# Nanobody mutants against a Shewanella GRAM domain-containing protein

The target is a GRAM domain-containing protein from Shewanella.

Target sequence: MYEIGLSDEVVKSTYATIQKGAFRADGKLWIADDQLHFSPFDKDLGYGPYHIPLADIKGVSKTWGKGAGVIPVTSNAIKVDLVDGKDLSFILASPKEWIKQLS

Starting nanobody, numbered sequentially along the chain: QWQLVESGGGLVQAGGSLRLSCTASGRTSSIYVMGWYRQTAGNEREWVAYIYDNGIPKYADSVKGRFTISRDNAKNTVYLQMNSLKPEDTAVYYCAASESIIAILKGRSDKISWGQGTPVTVSS

All structures and binding outcomes described here come from computation, and none has been measured.

## Y to H at position 32 and E to K at position 99

In the starting design, which is the first baseline, Y32 in CDR1 rests against target Q101, and E99 in CDR3 lies against target K100. The binder carrying both mutations is predicted to bind far more weakly than the baseline.

The mutant has no reliable placement on the target, so its contacts are unknown. A lysine at position 99 could repel target K100, and histidine offers a smaller, more polar ring than tyrosine. Either mutation could be responsible.

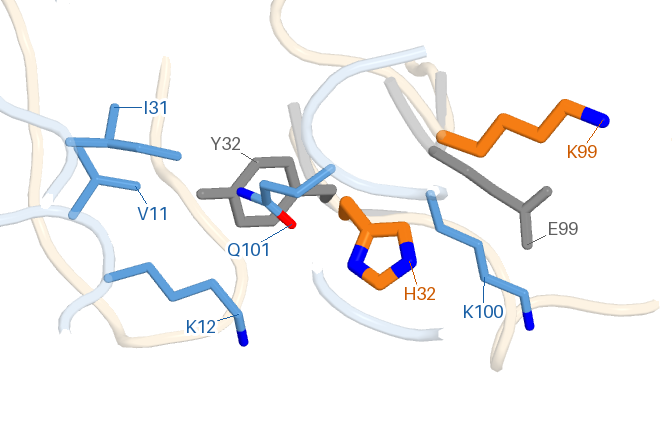
Y to H at position 32 and E to K at position 99, with old side chains in gray, new ones in orange, and target V11, K12, I31, K100 and Q101 in blue. In every panel, a dashed line is a polar contact in that particular model; the description keeps to bonds found in a majority of the models.

## N to D at position 54 and E to D at position 99

Binder N54 in CDR2 forms a hydrogen bond with the backbone of target V11, while E99 touches target K100. If both become aspartate, the binder is expected to hold the target much less strongly.

No dependable complex emerges. Aspartate lacks the hydrogen-bond donor of asparagine, and at position 99 it keeps the charge but shortens the reach. The two possible costs cannot be separated here.

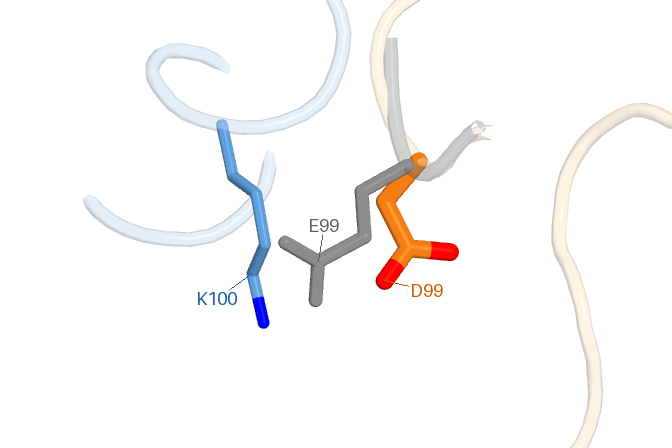
E to D at position 99 beside target K100, with the mutant laid onto the baseline pose.

## Y to K at position 50 and N to V at position 54

In CDR2 of the baseline, Y50 hydrogen-bonds to target D34 and N54 to the backbone of target V11. For this pair of mutations, the model expects binding to hold about level, and the baseline is kept.

K50 forms a salt bridge with target D34, while V54 only grazes target V10 and V11. Elsewhere, binder Y32 and Y52 gain hydrogen bonds to target E97 and D34 respectively, and L105 reaches target A55. Binder I101 loses contact with target L54, and K111 loses its bond to the backbone of target S103. These gains and losses may roughly cancel.

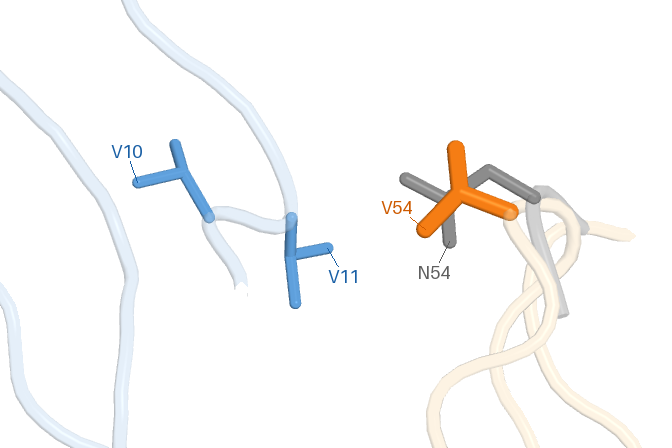
N to V at position 54, with target V10 and V11.

## Y to K at position 32

This mutation alone replaces the binder ring that lies against target Q101. It yields a far looser binder in the prediction.

The model cannot settle on a bound arrangement. Lysine is flexible and charged, and it probably cannot supply the flat packing surface of an aromatic ring.

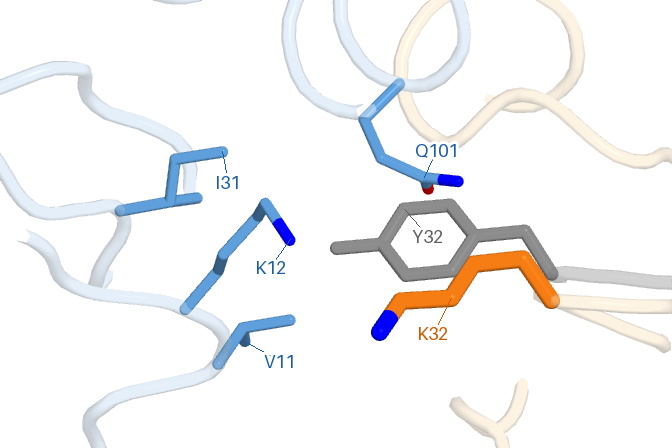
Y to K at position 32, with target V11, K12, I31 and Q101.

## K to I at position 106

Binder K106 in CDR3 hydrogen-bonds to the backbone of target A55 and I57 and also leans on A55. According to the model, isoleucine here probably impairs binding severely.

The mutant's contacts cannot be assigned with confidence. Lysine carries an amino group far enough out to reach backbone carbonyls, whereas the shorter isoleucine side chain cannot donate a hydrogen bond, which plausibly explains the loss.

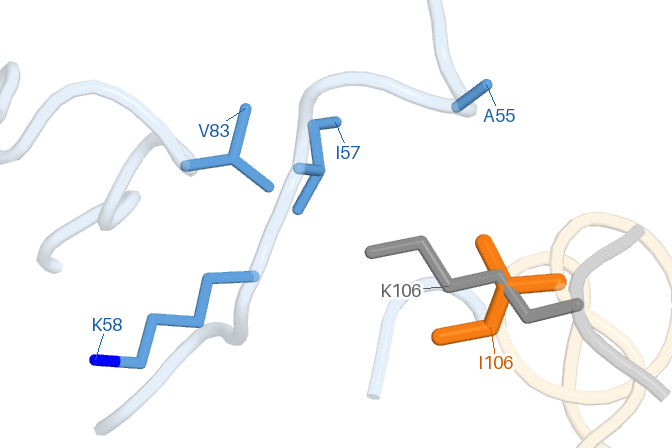
K to I at position 106, superimposed on the baseline pose, with target A55, I57, K58 and V83.

## Y to N at position 32 and K to R at position 58

Binder Y32 contacts target Q101. Binder K58, in CDR2, forms salt bridges with target E9 and D33 and lies against D34. With both mutations, the binder underperforms the baseline in predicted binding.

Its position on the target is uncertain. Arginine preserves the positive charge, making the lost ring a reasonable suspect, although the broader tip of arginine may also fit the acidic patch less well.

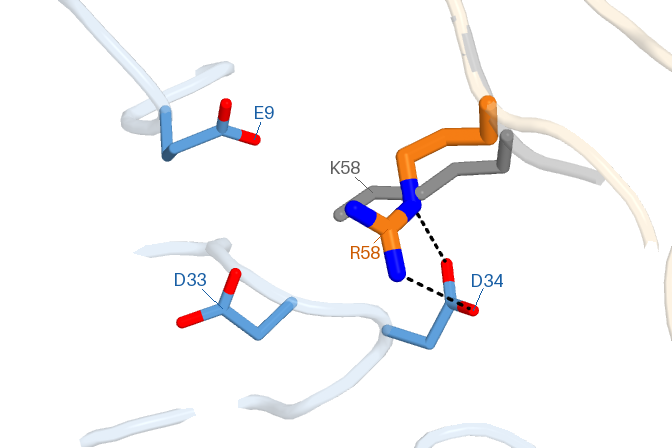
K to R at binder position 58, with target E9, D33 and D34.

## Y to W at position 50 and N to E at position 54

Both original residues make hydrogen bonds, Y50 to target D34 and N54 to the backbone of target V11. If the binder takes these two mutations, it is predicted to bind much less strongly.

No trustworthy pose results. Tryptophan is bulkier than tyrosine and lacks its hydroxyl, and glutamate brings negative charge toward an already acidic part of the target. Either could disturb the fit of CDR2.

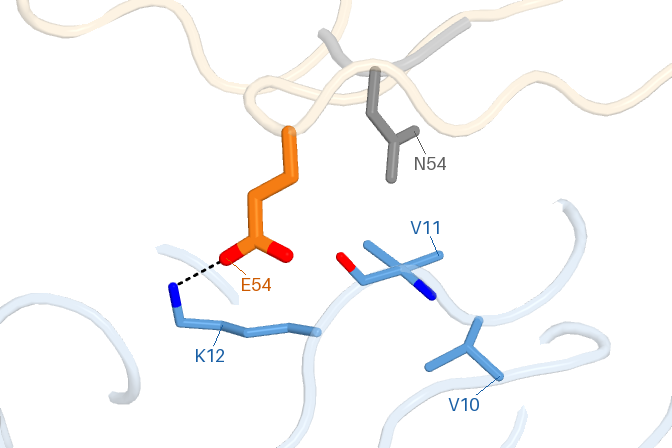
N to E at position 54, with target V10, V11 and K12.

## I to G at position 56

Binder I56 in CDR2 sits against target E9 and V11. For glycine at this position, the model expects binding to fall sharply.

The mutant cannot be placed reliably. Glycine removes the whole nonpolar side chain and makes the backbone more flexible, so lost packing and a looser loop may both contribute.

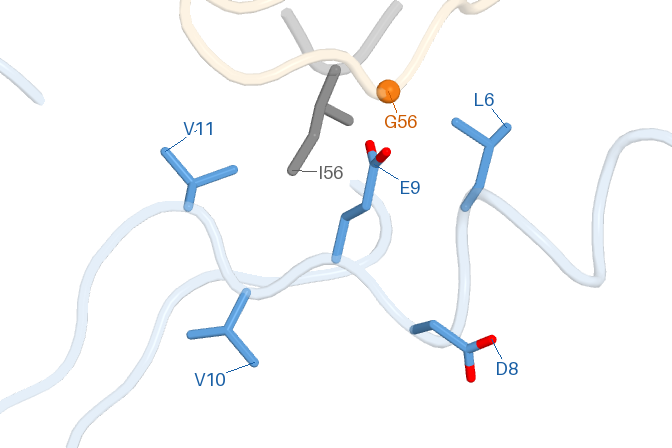
I to G at position 56, with target L6, D8, E9, V10 and V11.

## E to R at position 99 and L to N at position 105

Within CDR3, E99 touches target K100 and L105 touches target L54. Applied together, these mutations yield a much weaker binder in the computation.

There is no well-defined complex to inspect. Arginine would put a positive charge beside target K100, and asparagine would set a polar amide against a leucine. Both look unfavorable, but neither is tested alone.

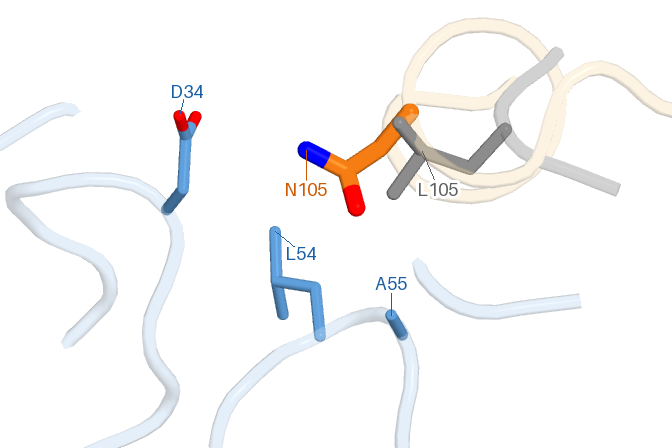
L to N at position 105, with target D34, L54 and A55.

## N to F at position 54

The small amide of binder N54 bonds to the backbone of target V11. Phenylalanine in its place is predicted to impair binding greatly.

The bound geometry is unresolved. Losing the hydrogen bond may not be the whole reason, since valine is tolerated here when paired with lysine at position 50. The large ring may be hard to accommodate so close to the target backbone.

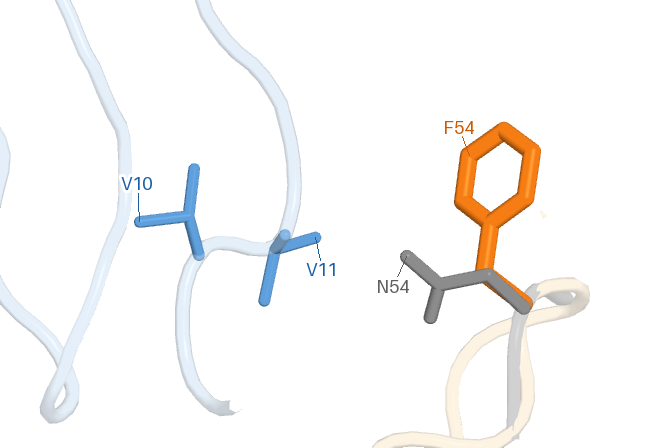
N to F at position 54, overlaid on the baseline pose, with target V10 and V11.

## Y to L at position 32

Leucine replaces the binder tyrosine that meets target Q101. The resulting mutant falls far short of the baseline in modelled binding.

It has no convincing placement on the target. Nonpolar character alone appears insufficient at position 32, perhaps because a branched side chain cannot reproduce the reach and flat face of the ring.

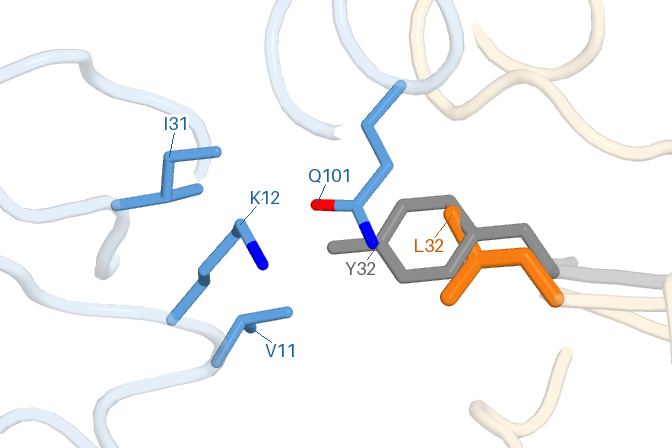
Y to L at position 32, with target V11, K12, I31 and Q101.

## S to Y at position 100

Binder S100 in CDR3 hydrogen-bonds to the backbone of S103, the last residue of the target sequence. If it becomes tyrosine, binding is expected to be far weaker.

The prediction offers no firm contacts. Both side chains carry a hydroxyl, but tyrosine holds it much farther from the backbone, so it probably misses the original partner and may crowd the site.

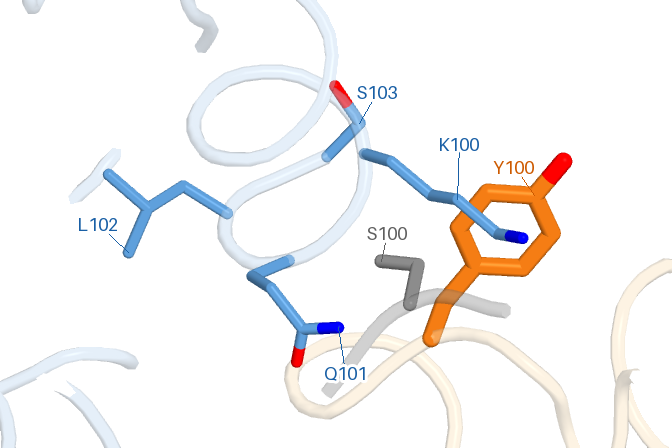
S to Y at binder position 100, with target K100, Q101, L102 and S103.

## Y to N at position 32 and I to T at position 102

Binder Y32 rests on target Q101, and binder I102 in CDR3 nestles among target L54, I57 and L102. For these two mutations, the model expects a steep fall in binding.

No clear binding mode is found. Threonine is smaller and more polar than isoleucine and should suit this hydrophobic cluster poorly. Its share of the loss is uncertain, because the ring at position 32 is also gone.

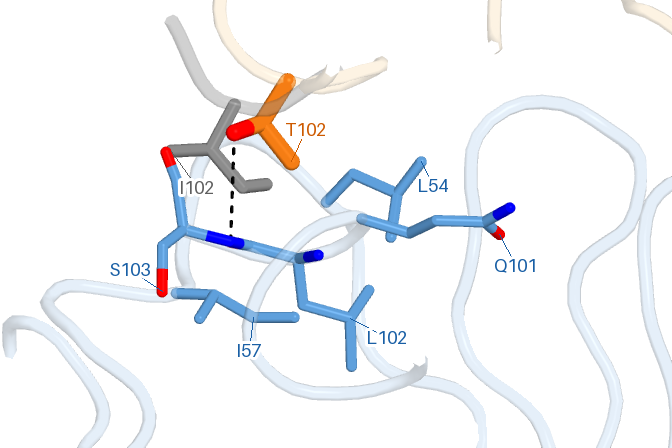
I to T at binder position 102, with target L54, I57, Q101, L102 and S103.

## L to I at position 105 and R to Q at position 108

In CDR3, L105 contacts target L54, and R108 hydrogen-bonds to the backbone of target K58. Applied to the baseline, the two mutations yield a binder predicted to be tighter. Both are carried forward in the new baseline.

I105 touches target A55 as well as L54, while Q108 makes no consistent contact with the target. Isoleucine branches closer to the backbone than leucine and may fit this helical surface better. Removing the arginine could also help, so neither mutation can take the credit alone.

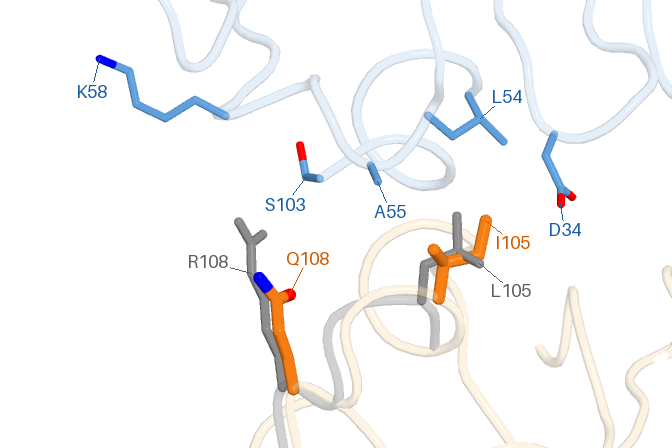
L to I at position 105 and R to Q at position 108, with target D34, L54, A55, K58 and S103.

## Y to Q at position 32 and I to M at position 56

In the new baseline, Y32 still meets target Q101 and I56 still lies against target E9 and V11. By the model's estimate, these mutations probably weaken binding a great deal.

The mutant's pose is too uncertain to interpret. Each mutation trades a fairly rigid packing group for a more flexible one, which may loosen the fit at either position.

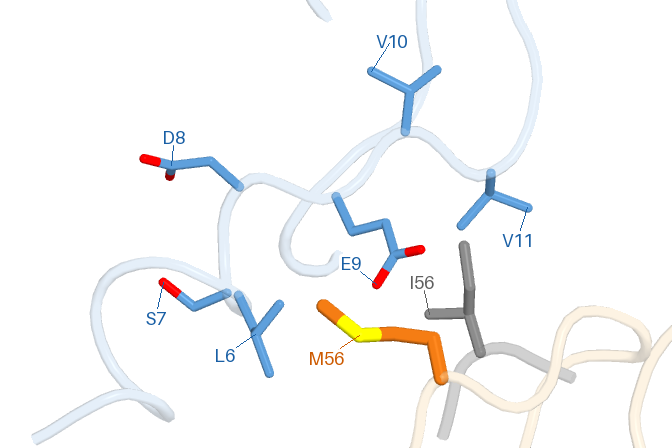
I to M at position 56, with target residues L6 through V11.

## K to N at position 58 and I to L at position 105

Binder K58 now forms salt bridges with target D33 and D34, and I105 covers target L54 and A55. The binder carrying asparagine and the restored leucine trails the baseline by a wide margin in predicted binding.

No reliable complex is obtained. Neutral asparagine cannot form salt bridges with the acidic patch, and leucine may give back the contact with target A55. Their separate effects are unknown.

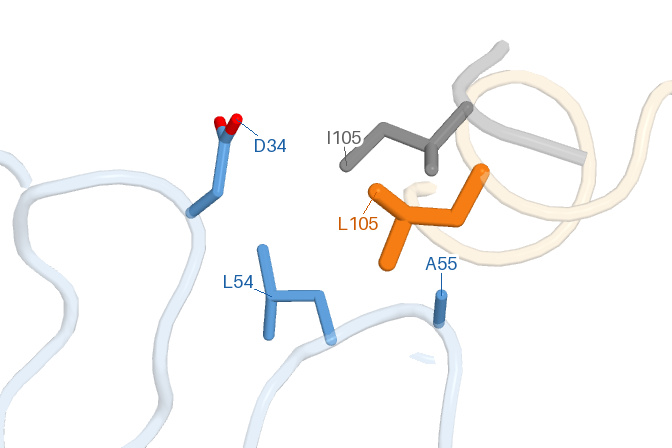
I to L at position 105, laid onto the baseline pose, with target D34, L54 and A55.

## Y to S at position 32 and I to V at position 56

These mutations shrink two binder side chains, Y32 against target Q101 and I56 against target E9 and V11. If both are made, the binder is expected to bind far less strongly.

S32 touches target Q101 and hydrogen-bonds to it, while V56 keeps contact with target E9 but loses V11. Binder Y52 gains a hydrogen bond to target D34, and N54 gains one to the backbone of target V10. Binder I101 shifts its packing from target L54 to target Q101. The added hydrogen bonds apparently do not make up for the lost nonpolar packing.

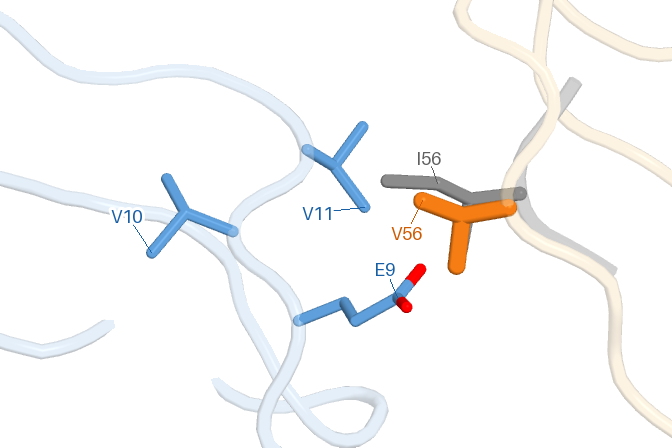
I to V at position 56, with target E9, V10 and V11.

## Y to F at position 32

This mutation removes only the hydroxyl from the binder ring that contacts target Q101. The model expects binding to rise substantially, and the mutant becomes the baseline.

F32 keeps the contact with target Q101 and adds one with target V11. Without the hydroxyl, the ring may settle closer to the nonpolar valine at a lower cost in displaced water. A preference for a nonpolar aromatic ring also fits the losses in mutants with H, K, N, L, Q or S here, although only K and L are tested singly.

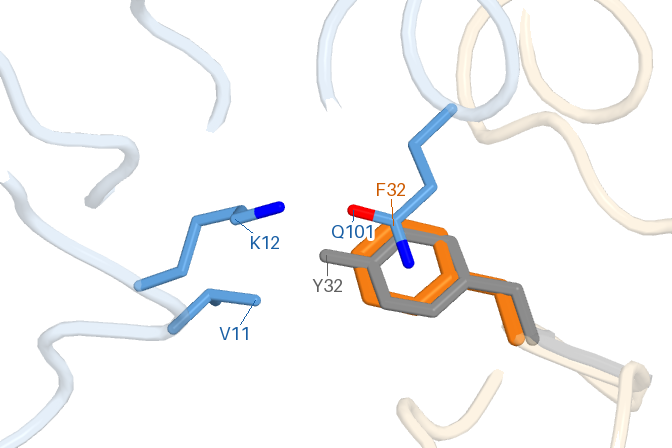
Y to F at position 32, with target V11, K12 and Q101.

## I to R at position 56

Binder I56 lies against target E9 and V11. Arginine at this position yields a looser binder in the prediction, and the baseline stands.

R56 retains both contacts, touches target D8 and hydrogen-bonds to its backbone. The contacts therefore do not explain the decline. One possibility is that ordering and partly burying a long, charged side chain costs more than the new interactions return.

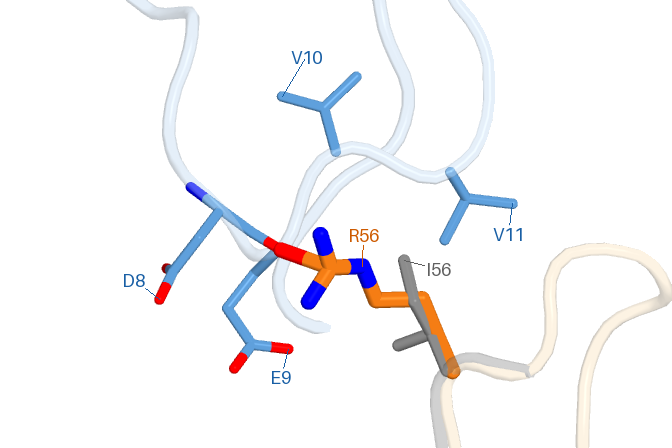
I to R at position 56, with target D8, E9, V10 and V11.

## The best design

The best design combines Y to F at position 32, L to I at position 105 and R to Q at position 108. It is predicted to bind far better than the starting nanobody, and its interface is modelled with confidence.

Final sequence: QWQLVESGGGLVQAGGSLRLSCTASGRTSSIFVMGWYRQTAGNEREWVAYIYDNGIPKYADSVKGRFTISRDNAKNTVYLQMNSLKPEDTAVYYCAASESIIAIIKGQSDKISWGQGTPVTVSS

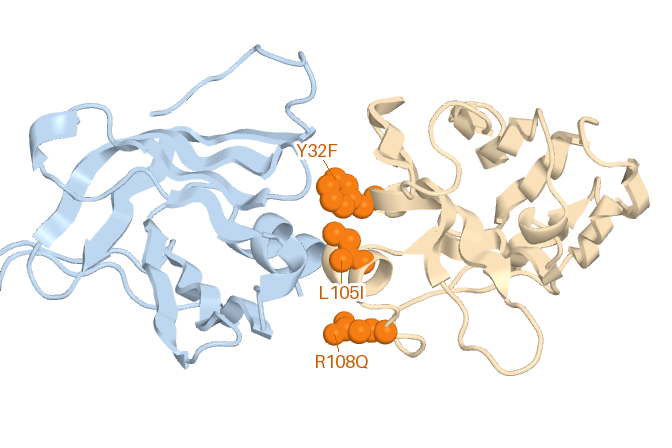
The whole final complex, with the target in pale blue, the binder in pale orange and the side chains that differ from the start as orange spheres.

## What the target wants from a binder

The predictions favor close nonpolar packing in two areas. Around target V11, the binder presents F32, Y52 and I56, with F32 also reaching target Q101. Phenylalanine at position 32 is the clearest single gain, and isoleucine outperforms both glycine and arginine at position 56. Around target L54, the binder presents I101, I102 and I105, which together extend to target A55, I57 and L102. Isoleucine at position 105 is favored in combination with glutamine at 108, a position that appears to need no target contact.

Polar contacts surround this packing. The predictions favor a small serine at binder position 100 and a long lysine at 106, both bonding to the target backbone, as N54 and K111 also do. Binder Y50 and K58 meet target D34 with a hydrogen bond and a salt bridge, although the evidence at those positions comes only from paired mutations.

The predictions argue against large rings at binder positions 54 and 100, loss of the six-membered ring at 32, and loss of the donor at 106. With less certainty, they disfavor positive charge at 99, polar residues at 102 and 105, and a neutral residue at 58. Extra hydrogen bonds alone do not ensure better predicted binding, particularly when they come at the expense of a well-fitting nonpolar side chain.